The site on this ribosomal-protein-alanine acetyltransferase from Eubacteriales posed a problem of mixed chemistry. Aromatic and aliphatic side chains lay among acids and arginines, so a binder had to cover greasy surface without burying charges unpaired. Every structure and binding outcome described here was computed, not measured.

Target sequence: MVSYEIRGMRQEDIPQMAAIEKLVFPTPWSEAAFRSELEDNAMAQYLVLVTEKEPQEVLAYGGLWKIFDEGHITNIAVHPKAQGQQLGRLLVHAMIQWSWAQGLSHMTLEVRQGNLRAIDLYKRAGFREVGVRPGYYEENHEDALIMWLHREGQQNPKADEEGTAKDEG

The starting design was a helical minibinder of 75 residues: MFEIDAEKTFEELMKKVPERMRYRVYLELRFMELSHELADEEGKKKIEKIYLDFVEKVKNGELPNLNDFLKKIME

Structure prediction before any mutation:
Amino acid sequence: MVSYEIRGMRQEDIPQMAAIEKLVFPTPWSEAAFRSELEDNAMAQYLVLVTEKEPQEVLAYGGLWKIFDEGHITNIAVHPKAQGQQLGRLLVHAMIQWSWAQGLSHMTLEVRQGNLRAIDLYKRAGFREVGVRPGYYEENHEDALIMWLHREGQQNPKADEEGTAKDEG
Amino acid sequence: MFEIDAEKTFEELMKKVPERMRYRVYLELRFMELSHELADEEGKKKIEKIYLDFVEKVKNGELPNLNDFLKKIME
């Protein structure tokens, strides 16, 4: 059984993250872009997914900006060699739980309208479609779909409390 | 009263922004919008000036150092 770990991005992860970007996106982020997020953006948080056995090998990553009580997901990618193992679902779930533990009450993202697999993954995690940005992606003039997730609202969100989270309900 | 609407502003500016920077520009607009909503009267005026300067530069094809705008707002 493979045990995975989610941890914060480190400087030494950046080359692997940039390499994954080149493998999975037509307009990949550079190493400089990741470095800028790590060094110069106090709102940015990147999480990497590794195995406990090989914690220096990046299998997936996701990034977000914390803006007040909102988590704005910027990037999610899974290394092609690790695809098909539900790691995207694991990462999204971990990012949501991490965000709630940080006191965030909402999450949002933008995804290519034609990326049906990713859209289905986000919908199963509770995101809902709320809008479209026409022609957002220059390569093929594809629209971006805007999706939001709001923390379950039985009570006031725990945004101002330290991370006492219930297990999944 | 002056209002900042990040979604409407971004829709107007998006095509003047290179794709790789679009979401970043949106996030800075969203930060200005929420900061403006929560600021007192003096802070609102400061944020409005920063917002208008940001918008005008993007309209003119200038993509300013986005971290500088974040620092100005966070002061």

Each candidate was made from the baseline, the best design so far, and compared with it. Residues belong to the binder unless marked as the target's.

The first candidate was R24->K/Y26->F/N67->Y. In helix 2, R24 formed a salt bridge with target E37 and lay against target W65, while Y26 rested on target R133. In helix 4, N67 met target D40. The combination was predicted to be binding-neutral and was set aside. All those contacts survived and K24 also reached target W29, so the chemistry had probably changed little.

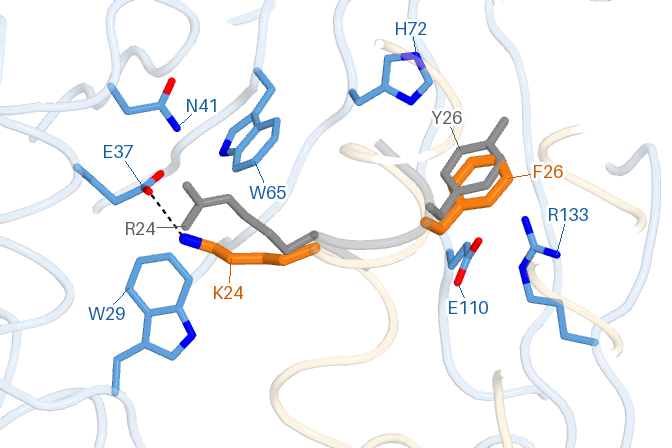
R24->K and Y26->F near target W29, E37, W65 and R133, with old side chains gray, new ones orange and target residues blue. Each close-up shows one of several predicted models, with close polar atoms joined by dashes; the text counts only contacts that most of the models share.

F10->V/P18->N/L34->A altered the helix 1 ring that lay on target R133 and Y136, a loop proline grazing target E138, and the helix 2 leucine on target F68. These mutations strongly disfavored predicted binding. No reliable pose emerged, leaving it a guess that shrinking two hydrophobic side chains removed too much support.

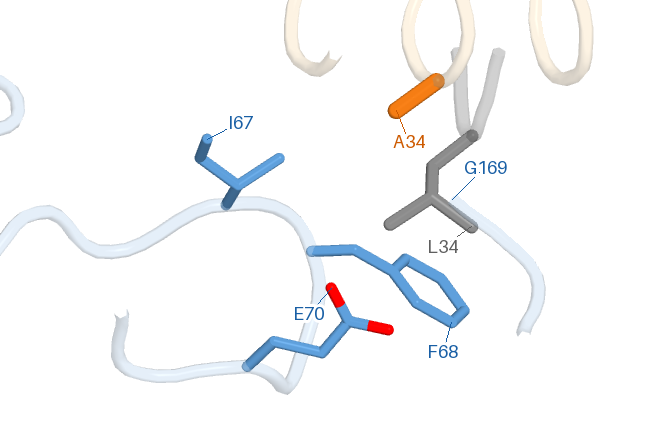
L34->A beside target I67, F68 and E70.

In V17->F/R30->M/L34->A, the same leucine changed along with V17, a loop residue brushing target E138, and R30, the helix 2 salt-bridge partner of target E70. The substitutions sharply reduced predicted affinity. A34 still met target F68, but F17 found no lasting partner and M30 only skimmed target H72. The lost charge pair and the smaller side chain at 34 were both plausible causes.

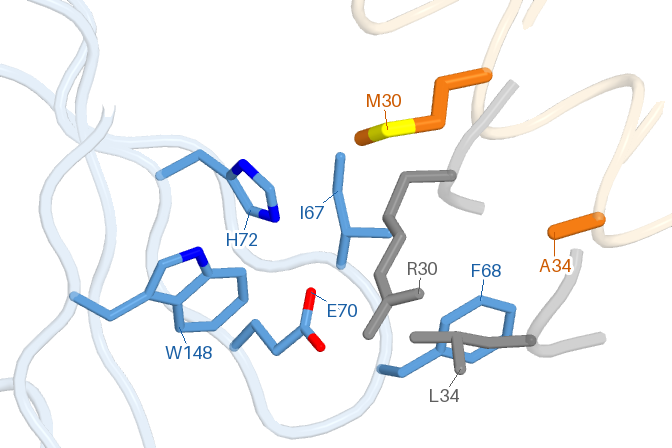
R30->M and L34->A near target F68, E70 and H72.

P18->S/E19->N/F31->M came next. P18 grazed target E138, while E19 in helix 2 lay against target Y137 and E138, hydrogen bonding to the latter's backbone despite their like charges. F31 covered target M43, I67 and F68. Predicted binding trailed that of the baseline. The new residues kept those partners, though L70 left target W65. Flexible methionine may have filled the patch less well than a ring.

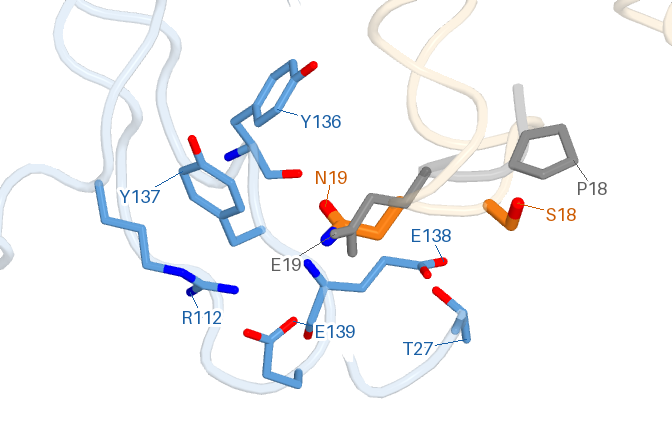
P18->S and E19->N near target Y137 and E138.

M14->K/Y26->F/L70->I changed residues lying on target Y136, on target R133, and on target M43 and W65, respectively. Predicted affinity was compromised. F26 stayed in place, I70 kept only target M43, and K14 traded the tyrosine for a hydrogen bond to the backbone of target P134, perhaps a poor exchange for nonpolar packing.

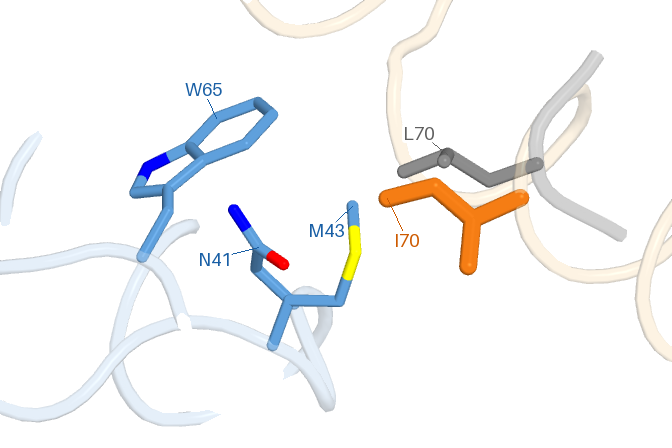
L70->I near target M43 and W65.

M14->I/R24->N/M74->L revisited the helix 1 contact with target Y136 and the arginine on target E37 and W65, and replaced a helix 4 methionine with no stable partner. The result was a predicted loss for binding. I14 retained the tyrosine and L74 stayed unengaged, but short, neutral N24 hardly reached the target, which may have cost useful packing and charge pairing.

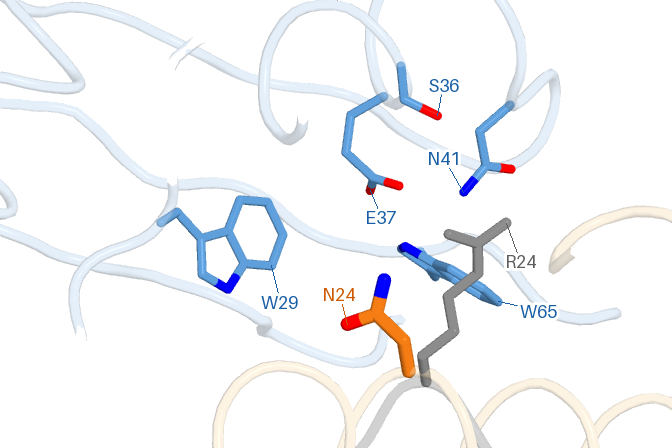
R24->N near target W29, E37 and W65.

R24->K/F31->R/L34->V altered that arginine again, with both hydrophobic residues over target F68. The mutations disfavored binding in the model. K24 preserved the salt bridge and V34 touched target I67 and F68, but R31 held only target M43. A charge probably suited this nonpolar patch poorly.

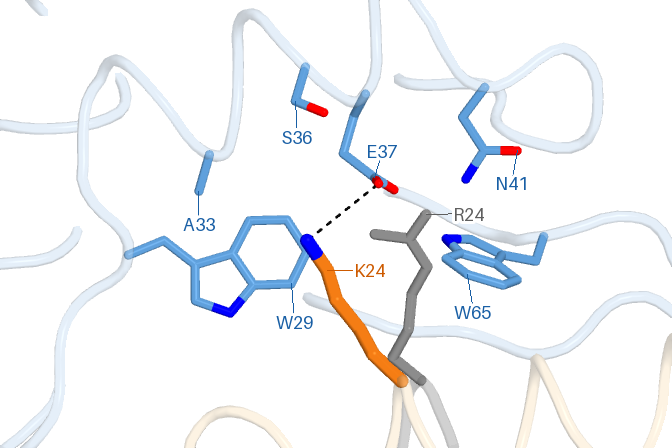
R24->K near target W29, E37 and W65.

In R24->K/L38->R/N67->Y, the original residues contacted target E37 and W65, target F68, and target D40, respectively. The substitutions enhanced predicted affinity, and this candidate became the baseline. K24 kept only the tryptophan and R38 stayed on the phenylalanine, while Y67 spread over target S36, D40 and N41 and hydrogen bonded to target E37. That wider footprint may have helped. However, the neutral first candidate also carried K24 and Y67, so having R38 or retaining Y26 apparently mattered too.

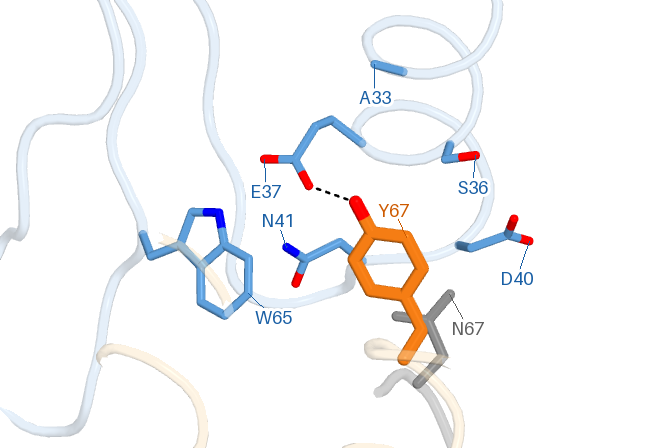
N67->Y among target S36, E37, D40 and N41.

E7->D/Y26->F/L70->I modified the helix 1 acid paired with target R133, the ring on that same arginine, and a helix 4 leucine now touching only target M43. Predicted binding surpassed that of the baseline, and the mutations were carried forward. D7 and F26 maintained their contacts, and I70 added target W65. F26 and I70 had earlier failed alongside K14, which cast suspicion on the lysine, although the baseline had also changed.

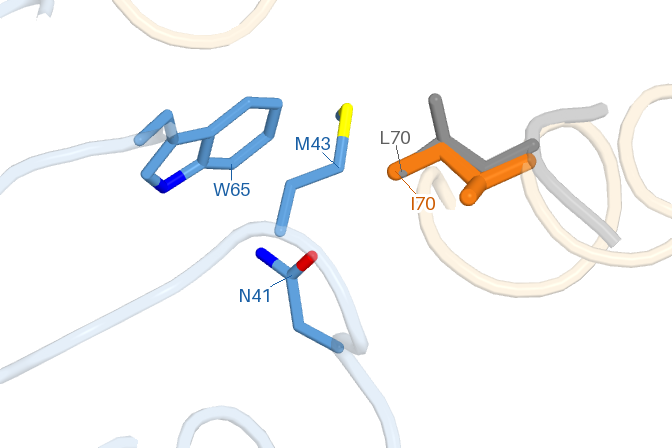
L70->I beside target M43 and W65.

E28->L/R30->N/L66->Y replaced a helix 2 acid skimming target W65, the arginine on target I67 and E70, and an unengaged helix 4 leucine. Predicted affinity fell. L28 remained marginal and Y66 reached target W65, while N30 hydrogen bonded to target H72. These new contacts seemingly could not repay the lost salt bridge.

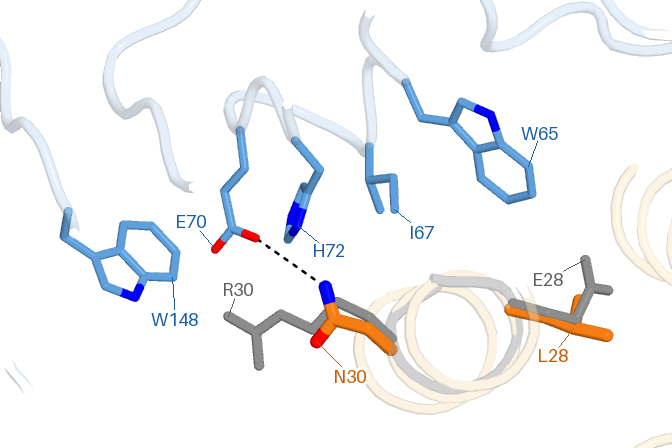
E28->L and R30->N near target W65, E70 and H72.

D7->V/E19->Q/F31->Y changed the partner of target R133, the acid by target Y137 and E138, and the ring on target M43, I67 and F68. This was a computed loss for binding. Q19 added target Y136 and Y31 kept its neighbors, but V7 lost touch with the target. The missing charge pair or a hydroxyl in a greasy patch could have been responsible.

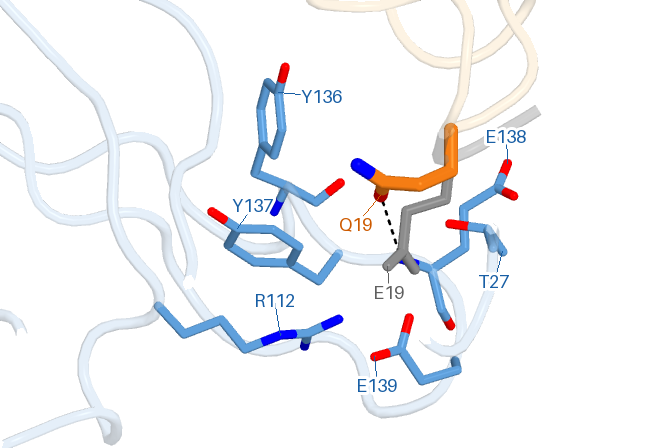
E19->Q near target Y136, Y137 and E138.

Of the residues replaced in E28->I/E37->Q/P64->E, E28 brushed target W65, while the binder's E37 in helix 2 and P64 in a loop had no persistent contacts. The mutations favored predicted binding and entered the baseline. I28 settled against the tryptophan, as L28 had not, so its branched shape may have fitted better. Q37 and E64 stayed unengaged, though indirect effects could not be excluded.

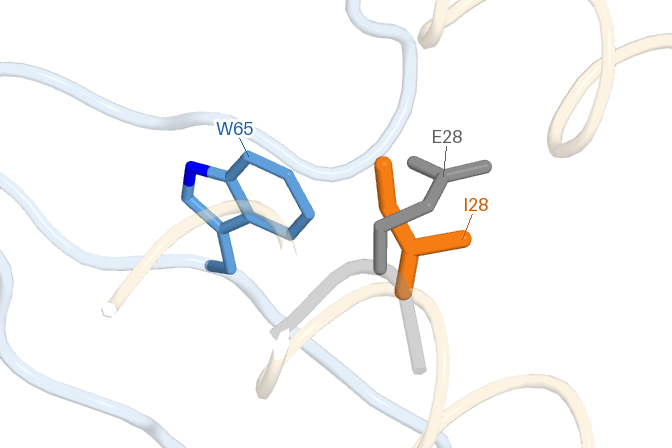
E28->I beside target W65.

F10->Y/R30->H/L34->K involved the contacts with target R133 and Y136, target I67 and E70, and target F68, respectively. The substitutions reduced modelled affinity. Those partners remained, and Y10 gained a hydrogen bond to target Y136, but E19 withdrew from target E138. H30 offered target E70 only a hydrogen bond, probably a weak replacement for a salt bridge.

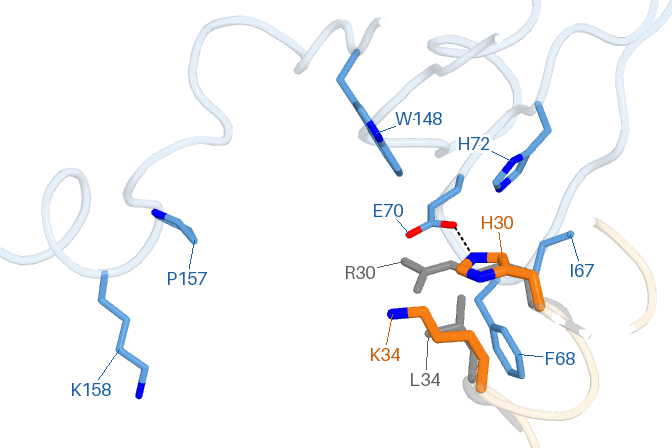
R30->H and L34->K near target I67, F68 and E70.

Y23->I/K24->M/F31->L lay wholly in helix 2. Y23 touched target I73, T74 and E110, K24 engaged target W29, E37 and W65, and F31 covered its usual patch. Predicted binding resembled that of the baseline, which was retained. I23 kept target T74 and a backbone hydrogen bond to target Y136, M24 kept target W65, and L31 kept target M43 and I67. New contacts elsewhere, including R20 with target W29, may have offset the losses.

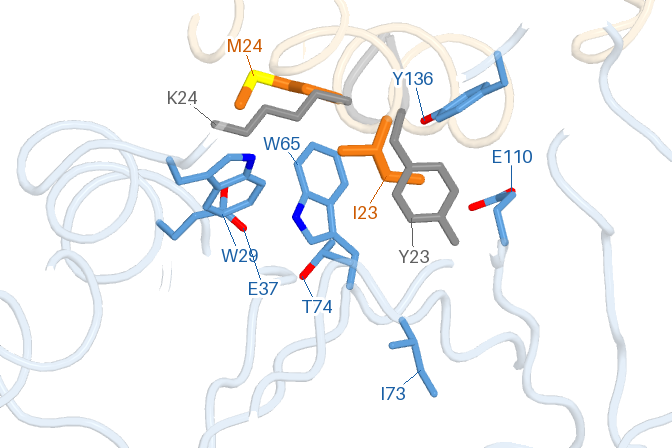
Y23->I and K24->M near target E37, W65, T74 and Y136.

E3->L/M14->D/L34->F changed an unengaged loop residue and the side chains on target Y136 and F68. Affinity was computed to be compromised. L3 found no partner, D14 abandoned the tyrosine, and F34 touched target E70 as well as F68. A short acid was probably a poor substitute for methionine, and the ring may have been too bulky.

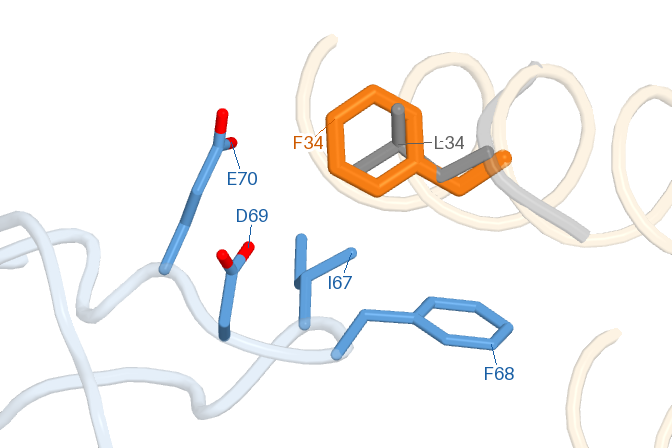
L34->F near target F68 and E70.

In E3->M/R22->K/K71->L, E3 had no partner and K71 in helix 4 grazed target D40. R22 in helix 2 hydrogen bonded to the backbone of target Y136 and paired with target E138. The candidate was binding-neutral in the prediction and was not kept. M3 and L71 made no lasting contacts, and M14 slipped off target Y136. K22 reproduced both polar interactions, suggesting that either cation served.

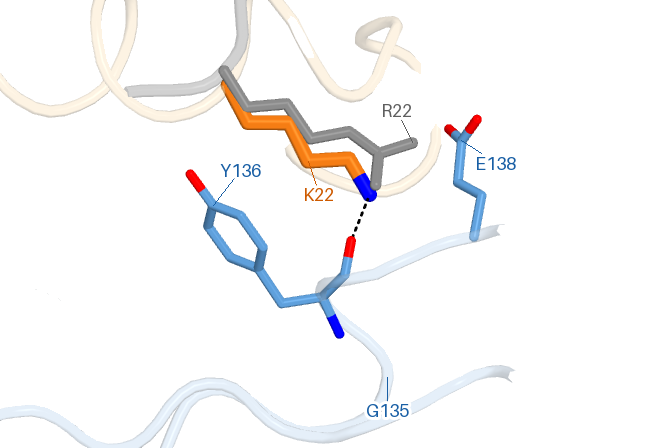
R22->K near target Y136 and E138.

F10->L/E19->D/Y23->Q altered the ring on target R133 and Y136, an acid now also paired with target R112, and the tyrosine on target I73, T74 and E110. The mutations had a neutral influence on predicted binding, so the baseline stood. L10 kept only target R133, and D19 lost its salt bridge but hydrogen bonded to the backbone of target E138 and E139. Q23 preserved hydrogen bonds to target I73 and Y136, which perhaps mattered more than the ring.

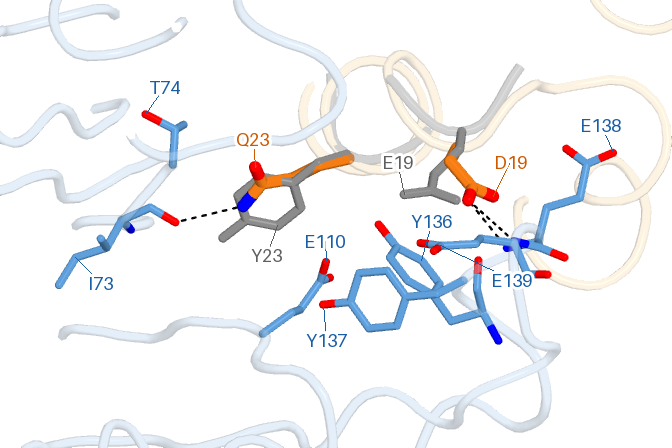
E19->D and Y23->Q near target I73, T74, Y136 and E138.

F26->L/L34->D/K71->E replaced residues on target R133, on target F68 and at the edge of target D40. The substitutions greatly reduced predicted affinity. L26 held its contact and E71 had none. D34 sat close to target E70, and R30 lost its salt bridge to that residue, so repulsion between the acids was a likely contributor.

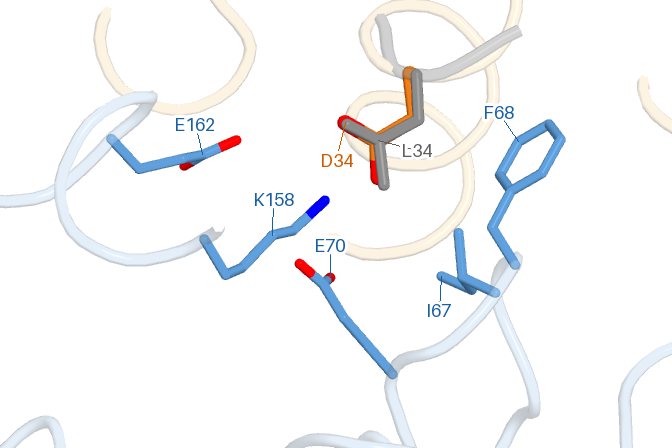
L34->D near target F68 and E70.

The best design overall was the one reached with E28->I/E37->Q/P64->E, which also inherited R24->K/L38->R/N67->Y and E7->D/Y26->F/L70->I. It had a confidently modelled interface and was predicted to bind far better than the start.

Its sequence was: MFEIDADKTFEELMKKVPERMRYKVFLILRFMELSHQRADEEGKKKIEKIYLDFVEKVKNGELENLYDFIKKIME

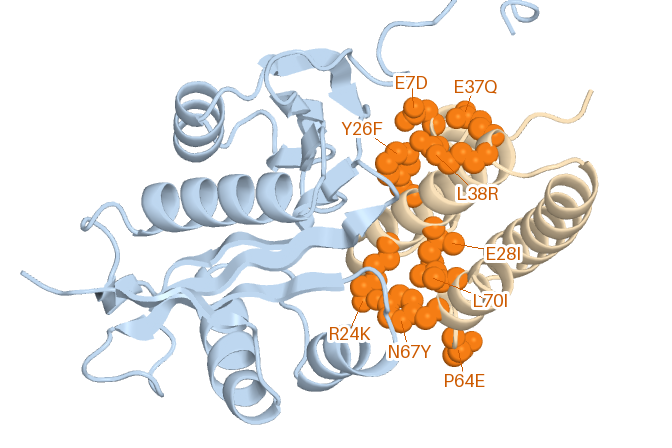
The final complex, with the target pale blue, the binder pale orange and side chains that differ from the start as orange spheres.

Because mutations always came in groups, the lessons are inferences. The predictions favored a hydrophobic core along helix 2, with L27, I28, F31 and L34 covering target M43, W65, I67 and F68, supported by Y67 and I70 from helix 4. Position 31 tolerated leucine, whereas every candidate that replaced L34 fared worse. Around target R133 and Y136, they favored an acid at 7, methionine at 14 and nonpolar bulk at 10 and 26.

Among the polar contacts, the predictions favored arginine at 30 for target E70, a cation at 22 for target E138 and an acid at 19. Position 23 accepted varied side chains, and position 24 accepted long ones, charged or not. The changes to avoid were charges at 14 or 31, small side chains at 10 or 34, loss of R30, and an acid at 34 beside target E70.